Student: This antibody Fv covers a largely helical surface of a bacterial carrier domain-containing protein, where hydrophobic side chains lie beside acidic ones.

The target is MKDKIETIILEALNEVLEDNGIDHKLNSEDILFGDKGILDSMDLVNALVEIESRIADEFDKDISIVNEKAFSMKNSPFSNVNRLTEFVSELV

The starting design is VH: QVQLQQSGAELVKPGASVKLSCKASGYTFSYLLTYWVKQRPGQGLEWIGEIVTVLNYINFNEKFKSKATLTVDKSSSTAYMQLSSLTSEDSAVYYCTRMGRRSYWGQGTLVTVSA VL: DIQMTQSPASLSVSVGETVTITCRASENIGYRYAWYQQKQGKSPQLLVYAKRSSLDGVPSRFSGSGSGTQYSLKINSLQSEDFGSYYCQHHAGQSRTFGGGTKLEIK

Here is the predicted structure of the unmutated complex.
């Protein structure tokens, strides 16, 4: 389950990068947002919407990745792929 | 389906403040990356700023940094923009929008500043 | 600040013609651009986002092209419902500046 969720996340993120003409393929350790991140705020939101859609299709489950728990966490779940994968896995 | 419902038209006096609202339905994302755009009568679009709640981030067009204040009420999925020290130059339609691969726009709020 | 210079400011054309609207960015923005349509009295609608020239609900006659500093919106086989205003926008870095707009009038 967690491996499938990571695959969905990586595919969505890489599609967003491809839309912007960026050839870099992300992996589980890449930094998403921030000083060394490859995404801007618009890219991140684009990716989150796509991830939610693909999770709904794959698991027949509607989730909201941006929720109260995300805002209460000390370390952002949106900072890298590993943290995002863990966070989304808890919602599925 | 995402919808952005904006507050109604405002008629205000110079020097006053006004607080515009933008309520999202369908997805919570709309209030979490909310752009605000100004359009004066017969003129083009001018972005004001963005509030990106998921990243604890507010970013402004420098022209509007002292004019506009952006906030979000997560419990009601509502974004707000307060405009201060109003002048006739602030008379415009103000849109809230979520930009990106999927773009959603509110219907606009007309603000008229009249002595 | 990245400036967007859009041309022409207005254009009067017939149904069935092909239209090209151009936008120049003051800096290289790669593919980080968008095009919007605004019909009179309505909110703007997204036509083109970045390298994705085709979006859900957008007729295939609309296409975007360009990279770096020069961008175009092409409307093939213009329809009567296409009149209105068109705006380019960049979304590079931390700003989201619009071009000055193009008013498209149908003859």
């Amino acid at each position: 389950m967690k491996d499938k969720i990571e695959t969905i996340i990586l595919e969505a993120l890489n599609e967003v990068l491809e839309d912007n003409g960026i050839d870099h393929k992300l992996n589980s350790e890449d930094i998403l947002f921030g000083d060394k991140g490859i995404l801007d705020s618009m890219d991140l939101v684009n990716a989150l919407v796509e991830i939610e859609s693909r999770i709904a299709d794959e698991f027949d489950k509607d989730i909201s990745i941006v929720n109260e728990k995300a805002f209460s966490m000390k370390n952002s779940p949106f900072s890298n792929v590993n943290r995002l994968t863990e966070f989304v896995s808890e919602l599925v | 389906q995402v919808q952005l419902q904006q507050s109604g038209a405002e008629l205000v006096k110079p020097g006053a403040s006004v607080k515009l609202s933008c309520k999202a339905s369908g997805y919570t994302f709309s209030y979490l990356l909310t752009y605000w755009v100004k359009q004066r009568p017969g003129q083009g679009l001018e972005w004001i700023g963005e509030i990106v709640t998921v990243l604890n981030y507010i970013n402004f067009n420098e022209k509007f940094k002292s004019k506009a204040t952006l906030t979000v009420d997560k419990s009601s999925s509502t974004a707000y923009m307060q405009l201060s020290s109003l002048t006739s130059e602030d008379s415009a339609v103000y849109y809230c929008t979520r930009m990106g691969r999927r773009s959603y726009w509110g219907q606009g709020t007309l603000v008229t500043v009249s002595a | 600040d990245i400036q967007m210079t859009q041309s022409p400011a207005s254009l009067s054309v017939s149904v069935g013609e092909t239209v090209t609207i151009t936008c120049r960015a003051s800096e290289n923005i790669g593919y980080r651009y968008a095009w919007y349509q605004q019909k009179q009295g309505k909110s703007p609608q997204l036509l083109v986002y970045a390298k994705r020239s085709s979006l859900d609900g957008v007729p295939s006659r609309f296409s975007g092209s360009g990279s770096g500093t020069q961008y175009s919106l092409k409307i093939n086989s213009l329809q009567s419902e296409d009149f209105g205003s068109y705006y380019c926008q960049h979304h590079a870095g931390q700003s989201r500046t619009f071009g000055g707009g193009t008013k498209l009038e149908i003859k």

What holds them together?

Tutor: The structures are computed, and so is every outcome, judged at the interface; nothing is measured. Numbering runs sequentially along each chain, H: and L: mark the antibody's heavy and light chains, and unprefixed residues are the target's. Heavy-chain loops cover Met42, Val45, Leu48, Val66 and Phe71, while arginines from both chains pair with acids such as Glu15, Asp19 and Asp43.

Student: How does a candidate with H:F29G, H:G100P, L:K51V and L:G93V compare with the incumbent, our best design so far?

Tutor: It ranks far lower. Glycine gives up H:Phe29's packing against Leu48, Val49, Glu52 and Val66, and L:Val51 loses the backbone hydrogen bond to Asp19. H:Pro100 reaches Met42 and L:Val93 reaches Asp40, but the pose shifts, so blame is hard to assign.

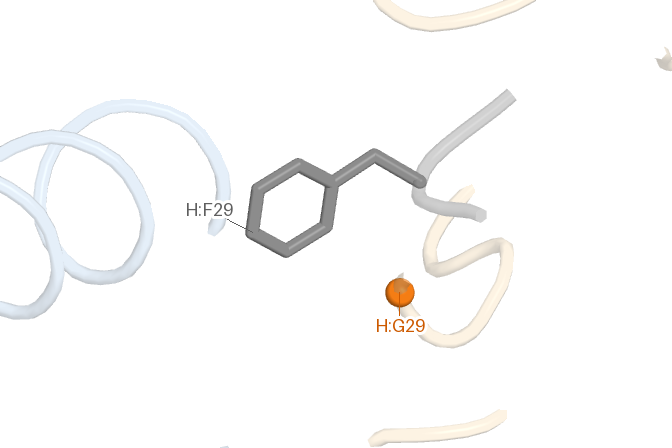
H:F29G, with the old binder overlaid on the new pose, shows the old side chain in gray and the new in orange; target residues, blue in these close-ups, are too distant to appear. These views use one predicted model apiece and draw its polar contacts as dashes; the text counts only contacts that most of the models share.

Student: What about H:L33V, H:R101K, L:H91N and L:R96K?

Tutor: They are predicted to impair binding severely. H:Val33 still meets Val45, but H:Lys101 loses the CDR-H3 arginine's salt bridges to Glu15 and Asp19. L:Asn91 leaves Met42, and L:Lys96 drops the hydrogen bond to Ser41. Lysine keeps the charge, but perhaps arginine's reach and branched tip matter too.

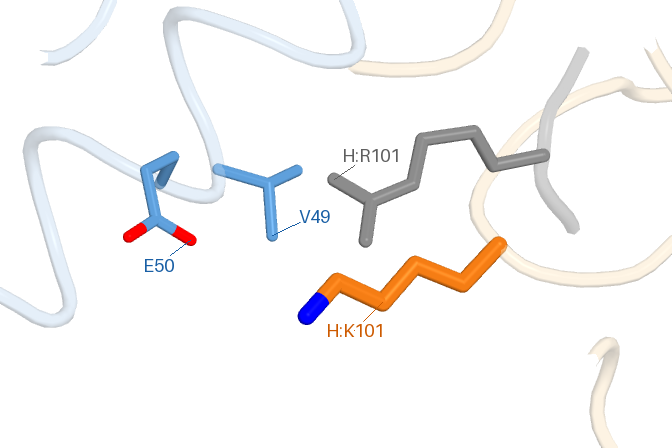
H:R101K is shown near Val49 and Glu50, with the old binder overlaid.

Student: And H:L33Y with H:G100S?

Tutor: That candidate ranks lower. H:Tyr33 rests on Val45 as leucine does, and H:Ser100, like glycine, only grazes Met42 and Asn46. The losses lie elsewhere: H:Phe29 leaves Leu48 and Val66, and H:Thr53 leaves Phe71.

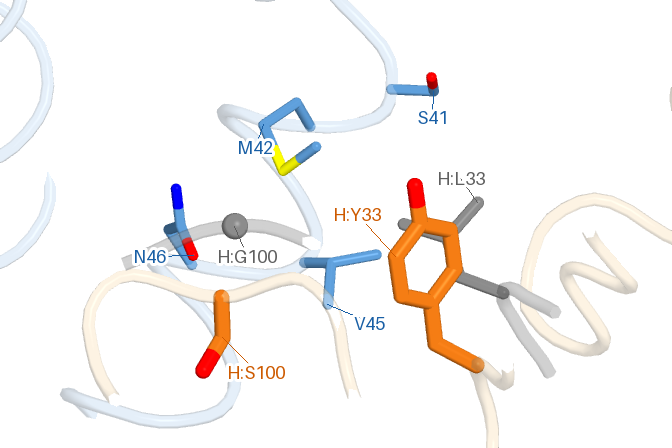
H:L33Y and H:G100S are shown with Ser41, Met42, Val45 and Asn46.

Student: Suppose we take H:V52Y and L:R32M?

Tutor: We get a poorer predicted binder. H:Tyr52 gains packing on Val45, but uncharged methionine cannot replace the salt bridges from L:Arg32, in CDR-L1, to Asp40 and Asp43. Leaving those acids without that partner may outweigh the gain.

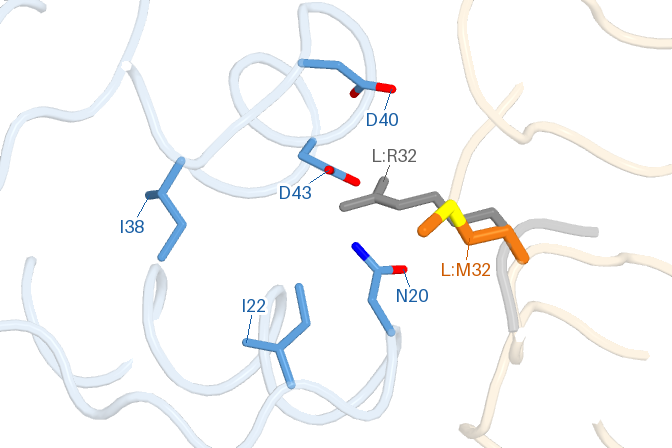
L:R32M is shown with Asn20, Asp40 and Asp43.

Student: What comes of H:I58T, H:R102F, L:S53P and L:H91S?

Tutor: The ranking is essentially unchanged, and the incumbent stays. H:Phe102 trades a salt bridge with Glu50 for packing on Val49, while L:Ser91 still touches Met42. The other mutated positions make no lasting contact before or after. That salt bridge may be replaceable.

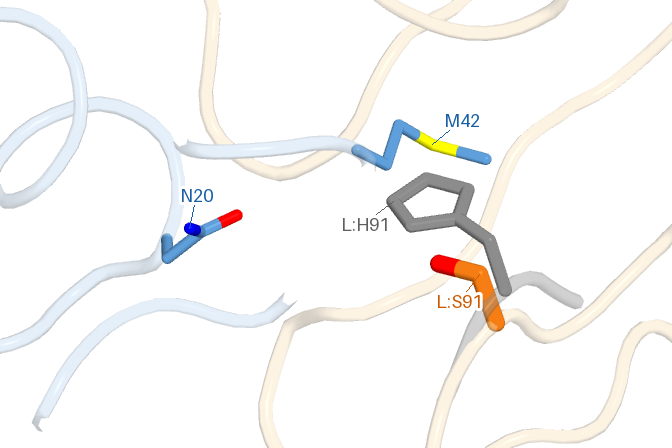
L:H91S is shown with Asn20 and Met42.

Student: How do H:F29I, L:Y31E, L:R32G and L:R96F fare?

Tutor: They make a much poorer predicted binder. H:Ile29 loses the ring's contacts, L:Gly32 abandons Asp40 and Asp43, and L:Phe96 swaps the Ser41 hydrogen bond for packing on Met42. L:Glu31 bonds to Asn20 through its backbone, but removing arginines and adding an acid probably suits this acidic patch badly.

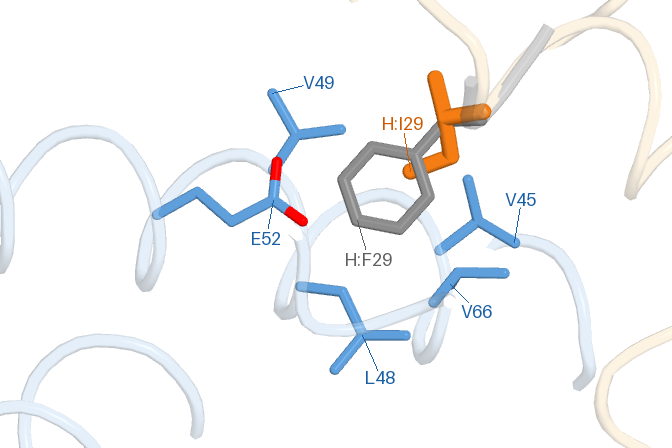
H:F29I is shown with Val45, Leu48, Val49, Glu52 and Val66.

Student: What happens with H:R101F and L:A50M?

Tutor: The pair is predicted to impair binding. H:Phe101 keeps the backbone hydrogen bond to Asn46, which needs no particular side chain, but cannot form salt bridges with Glu15 and Asp19. L:Met50 packs more fully against Asp19 and Asn20, apparently without compensating.

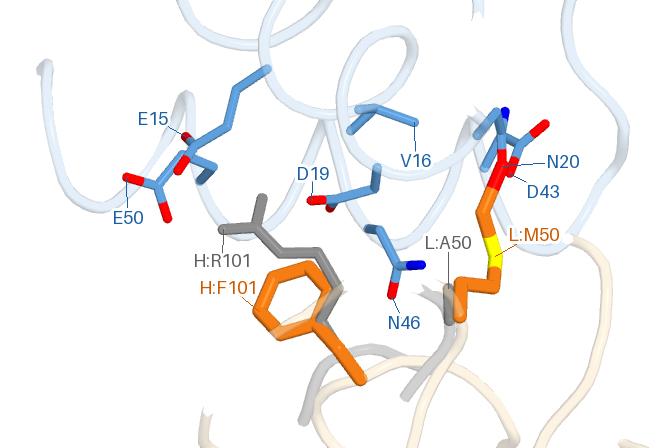
H:R101F and L:A50M are shown with Glu15, Asp19, Asn20 and Asn46.

Student: And H:V54T alongside L:R96K?

Tutor: This ranks below the incumbent. In CDR-H2, H:Val54 touches Val66, Phe71 and Phe78; threonine keeps only Val66. Although similar in shape, it carries a hydroxyl that plausibly fits this greasy patch poorly. L:Lys96 also loses the Ser41 bond, so either mutation could be responsible.

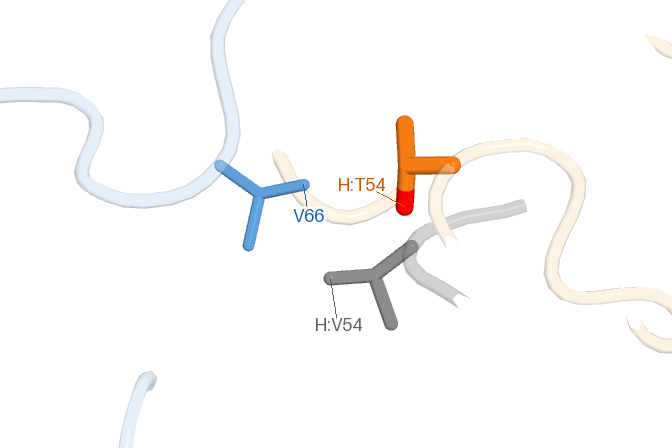
H:V54T is shown beside Val66, with the old binder overlaid.

Student: Where do H:L55I and L:Y31S land?

Tutor: They rank lower. H:Ile55 keeps Phe33 and Leu44 and exchanges Ser41 for Phe78. L:Ser31 replaces packing on Asn20 and Gly21 with a hydrogen bond to Asn20's backbone. These look like fair trades, but elsewhere H:Phe29 leaves Leu48 and Val66, and H:Tyr35 leaves Met42.

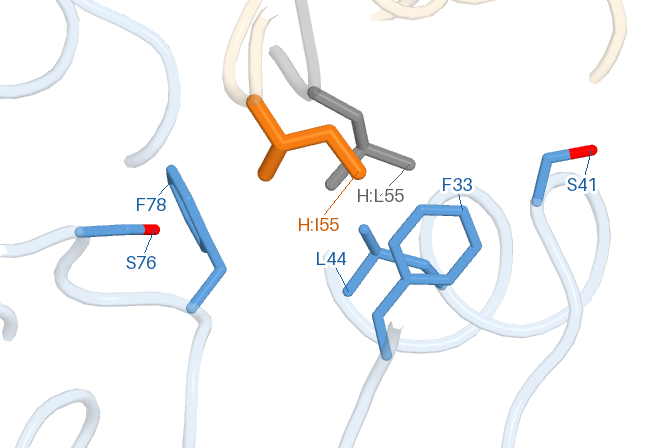
H:L55I is shown with Phe33, Ser41, Leu44 and Phe78.

Student: What about H:L33Y with L:Y31A?

Tutor: This is a better predicted binder and becomes the incumbent, carrying both mutations forward. H:Tyr33, in CDR-H1, spans Val45 and Val49, while L:Ala31 keeps Asn20 and releases Gly21. H:Val54 also gains Leu48, though H:Arg101 comes near the like-charged Arg54. The same tyrosine ranks lower when paired with H:G100S, so the accompanying mutation matters.

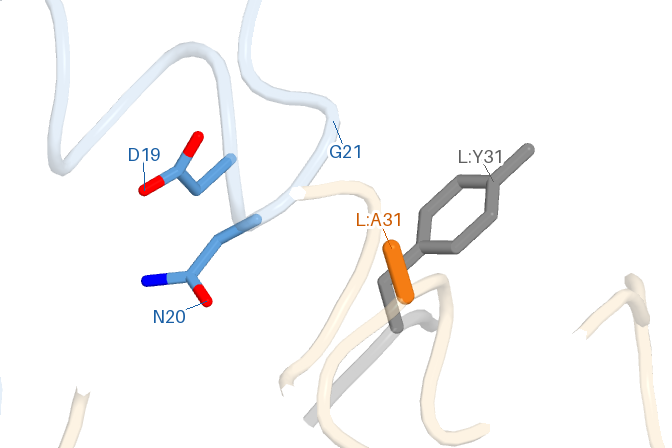
L:Y31A is shown with Asp19, Asn20 and Gly21.

Student: From there, what do H:F29Y and L:A50W do?

Tutor: The candidate ranks much lower. H:Phe29 touches only Glu52 in this incumbent, and tyrosine loses that, merely brushing Ser64. L:Trp50 extends from Asp19 to Asn20 and Asn46, yet neighboring L:Lys51 loses its backbone bond to Asp19. The large ring may crowd this polar edge.

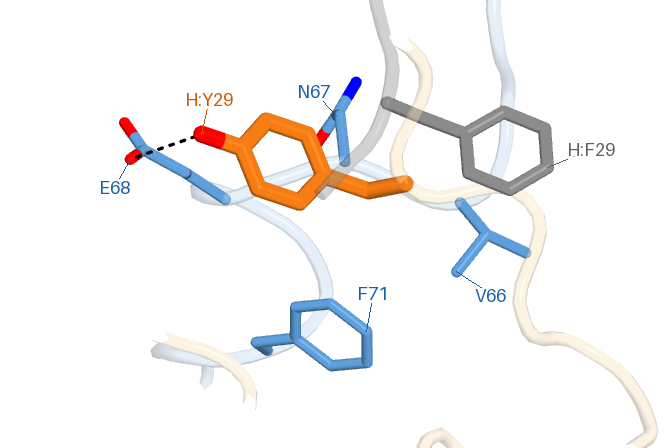
H:F29Y is shown with Val66, Asn67, Glu68 and Phe71, with the old binder overlaid.

Student: And H:F29R, H:T53P, L:A50S and L:R52K?

Tutor: Together they are predicted to improve binding, and all enter the incumbent. H:Arg29 has no stable contact, but H:Tyr31 now packs on Leu48 and Glu52 and hydrogen-bonds to the latter, perhaps taking over the phenylalanine's role. H:Pro53 keeps Phe71, and L:Ser50 adds a hydrogen bond to Asn20. L:Lys52 still touches Asp19 but gives up the salt bridges to it and Glu15. No single mutation can be credited.

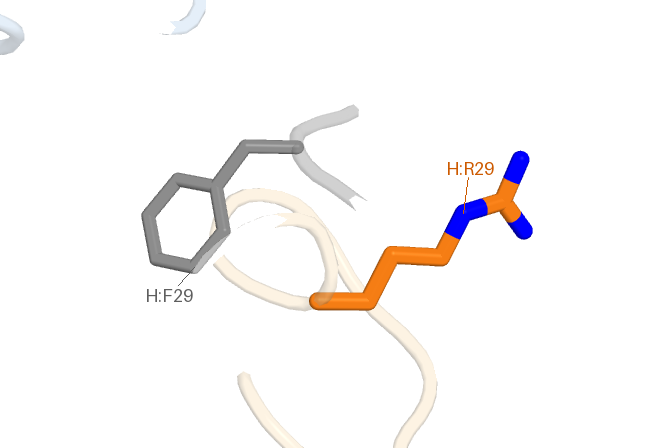
H:F29R is shown with the old binder overlaid and no target residue near enough to draw.

Student: How about H:V54F and H:R102I?

Tutor: They rank higher, and both are kept. H:Phe54 retains Val66, Phe71 and Phe78 and, in place of Ala70, reaches Val45 and Leu48. H:Ile102 loses the Glu50 salt bridge and hardly meets Val49. Fuller coverage of the hydrophobic patch is the likely reason, though the mutations are not separated.

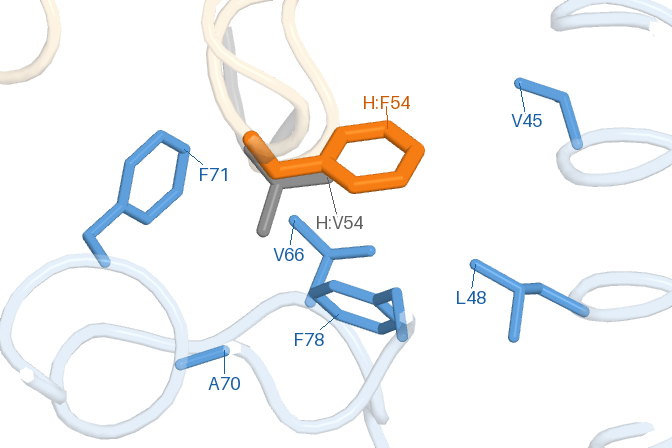
H:V54F is shown with Val45, Leu48, Val66, Phe71 and Phe78.

Student: What is the effect of H:Y27K and H:S30V?

Tutor: Predicted binding is about level, so neither is adopted. H:Lys27 exchanges packing and a hydrogen bond with Glu52 for a salt bridge to Asp62. Valine lacks the hydroxyl with which H:Ser30 bonds to Ser64 and Val66's backbone. The gain and losses may offset each other.

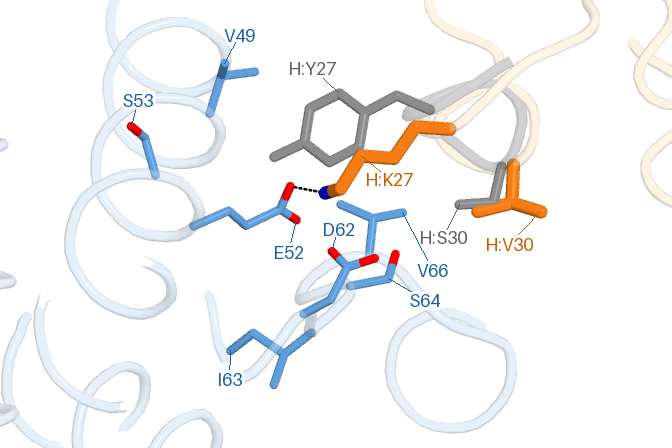
H:Y27K and H:S30V are shown with Glu52, Asp62, Ser64 and Val66.

Student: And H:Y31T, H:Y33N, H:Y35A and H:F54L?

Tutor: Predicted binding is greatly impaired. H:Thr31 loses Leu48, Glu52 and Val66, and H:Ala35 loses Met42. H:Asn33 keeps Val45, but H:Leu54 no longer reaches Val45 or Phe71. Replacing all these rings with smaller groups probably leaves the hydrophobic face poorly covered.

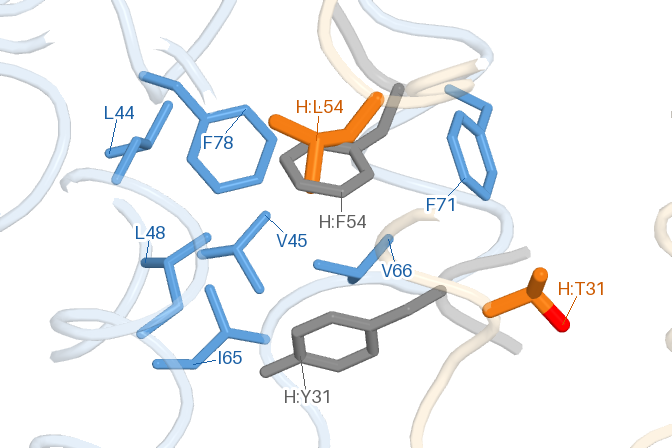
H:F54L and H:Y31T are shown with Val45, Leu48, Val66, Phe71 and Phe78.

Student: Which design is best overall?

Tutor: The incumbent carrying H:F29R, H:L33Y, H:T53P, H:V54F, H:R102I, L:Y31A, L:A50S and L:R52K. It ranks far above the start, with a confidently predicted interface.

Its sequence is VH: QVQLQQSGAELVKPGASVKLSCKASGYTRSYLYTYWVKQRPGQGLEWIGEIVPFLNYINFNEKFKSKATLTVDKSSSTAYMQLSSLTSEDSAVYYCTRMGRISYWGQGTLVTVSA VL: DIQMTQSPASLSVSVGETVTITCRASENIGARYAWYQQKQGKSPQLLVYSKKSSLDGVPSRFSGSGSGTQYSLKINSLQSEDFGSYYCQHHAGQSRTFGGGTKLEIK

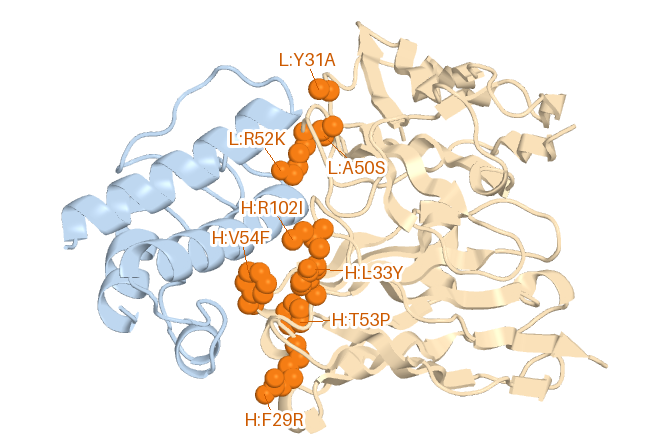
The whole final complex shows the target in pale blue, the binder in pale orange, and side chains that differ from the start as orange spheres.

Student: So what does this target want from a binder?

Tutor: The predictions favor large nonpolar surfaces over its hydrophobic face: H:Phe54 across Val45, Leu48, Val66, Phe71 and Phe78, H:Leu55 against Phe33 and Leu44, and tyrosines at H:31, H:33 and H:35 covering Leu48, Val45 and Met42. On the acidic side they favor arginines: H:Arg101 for Glu15, Asp19 and Glu50, L:Arg32 for Asp43, and L:Arg96 for Asp40 and Ser41. Near Asp19 and Asn20, small residues such as L:Ala31 and L:Ser50 fit, with L:Lys51 supplying a backbone bond.

The arginines at H:102 and L:52 appear replaceable. Since mutations come in groups, the cautions are inferences, but the predictions argue against bulk at L:50, a polar residue at H:54, shrinking the aromatic cluster, or giving up the arginines at H:101, L:32 and L:96.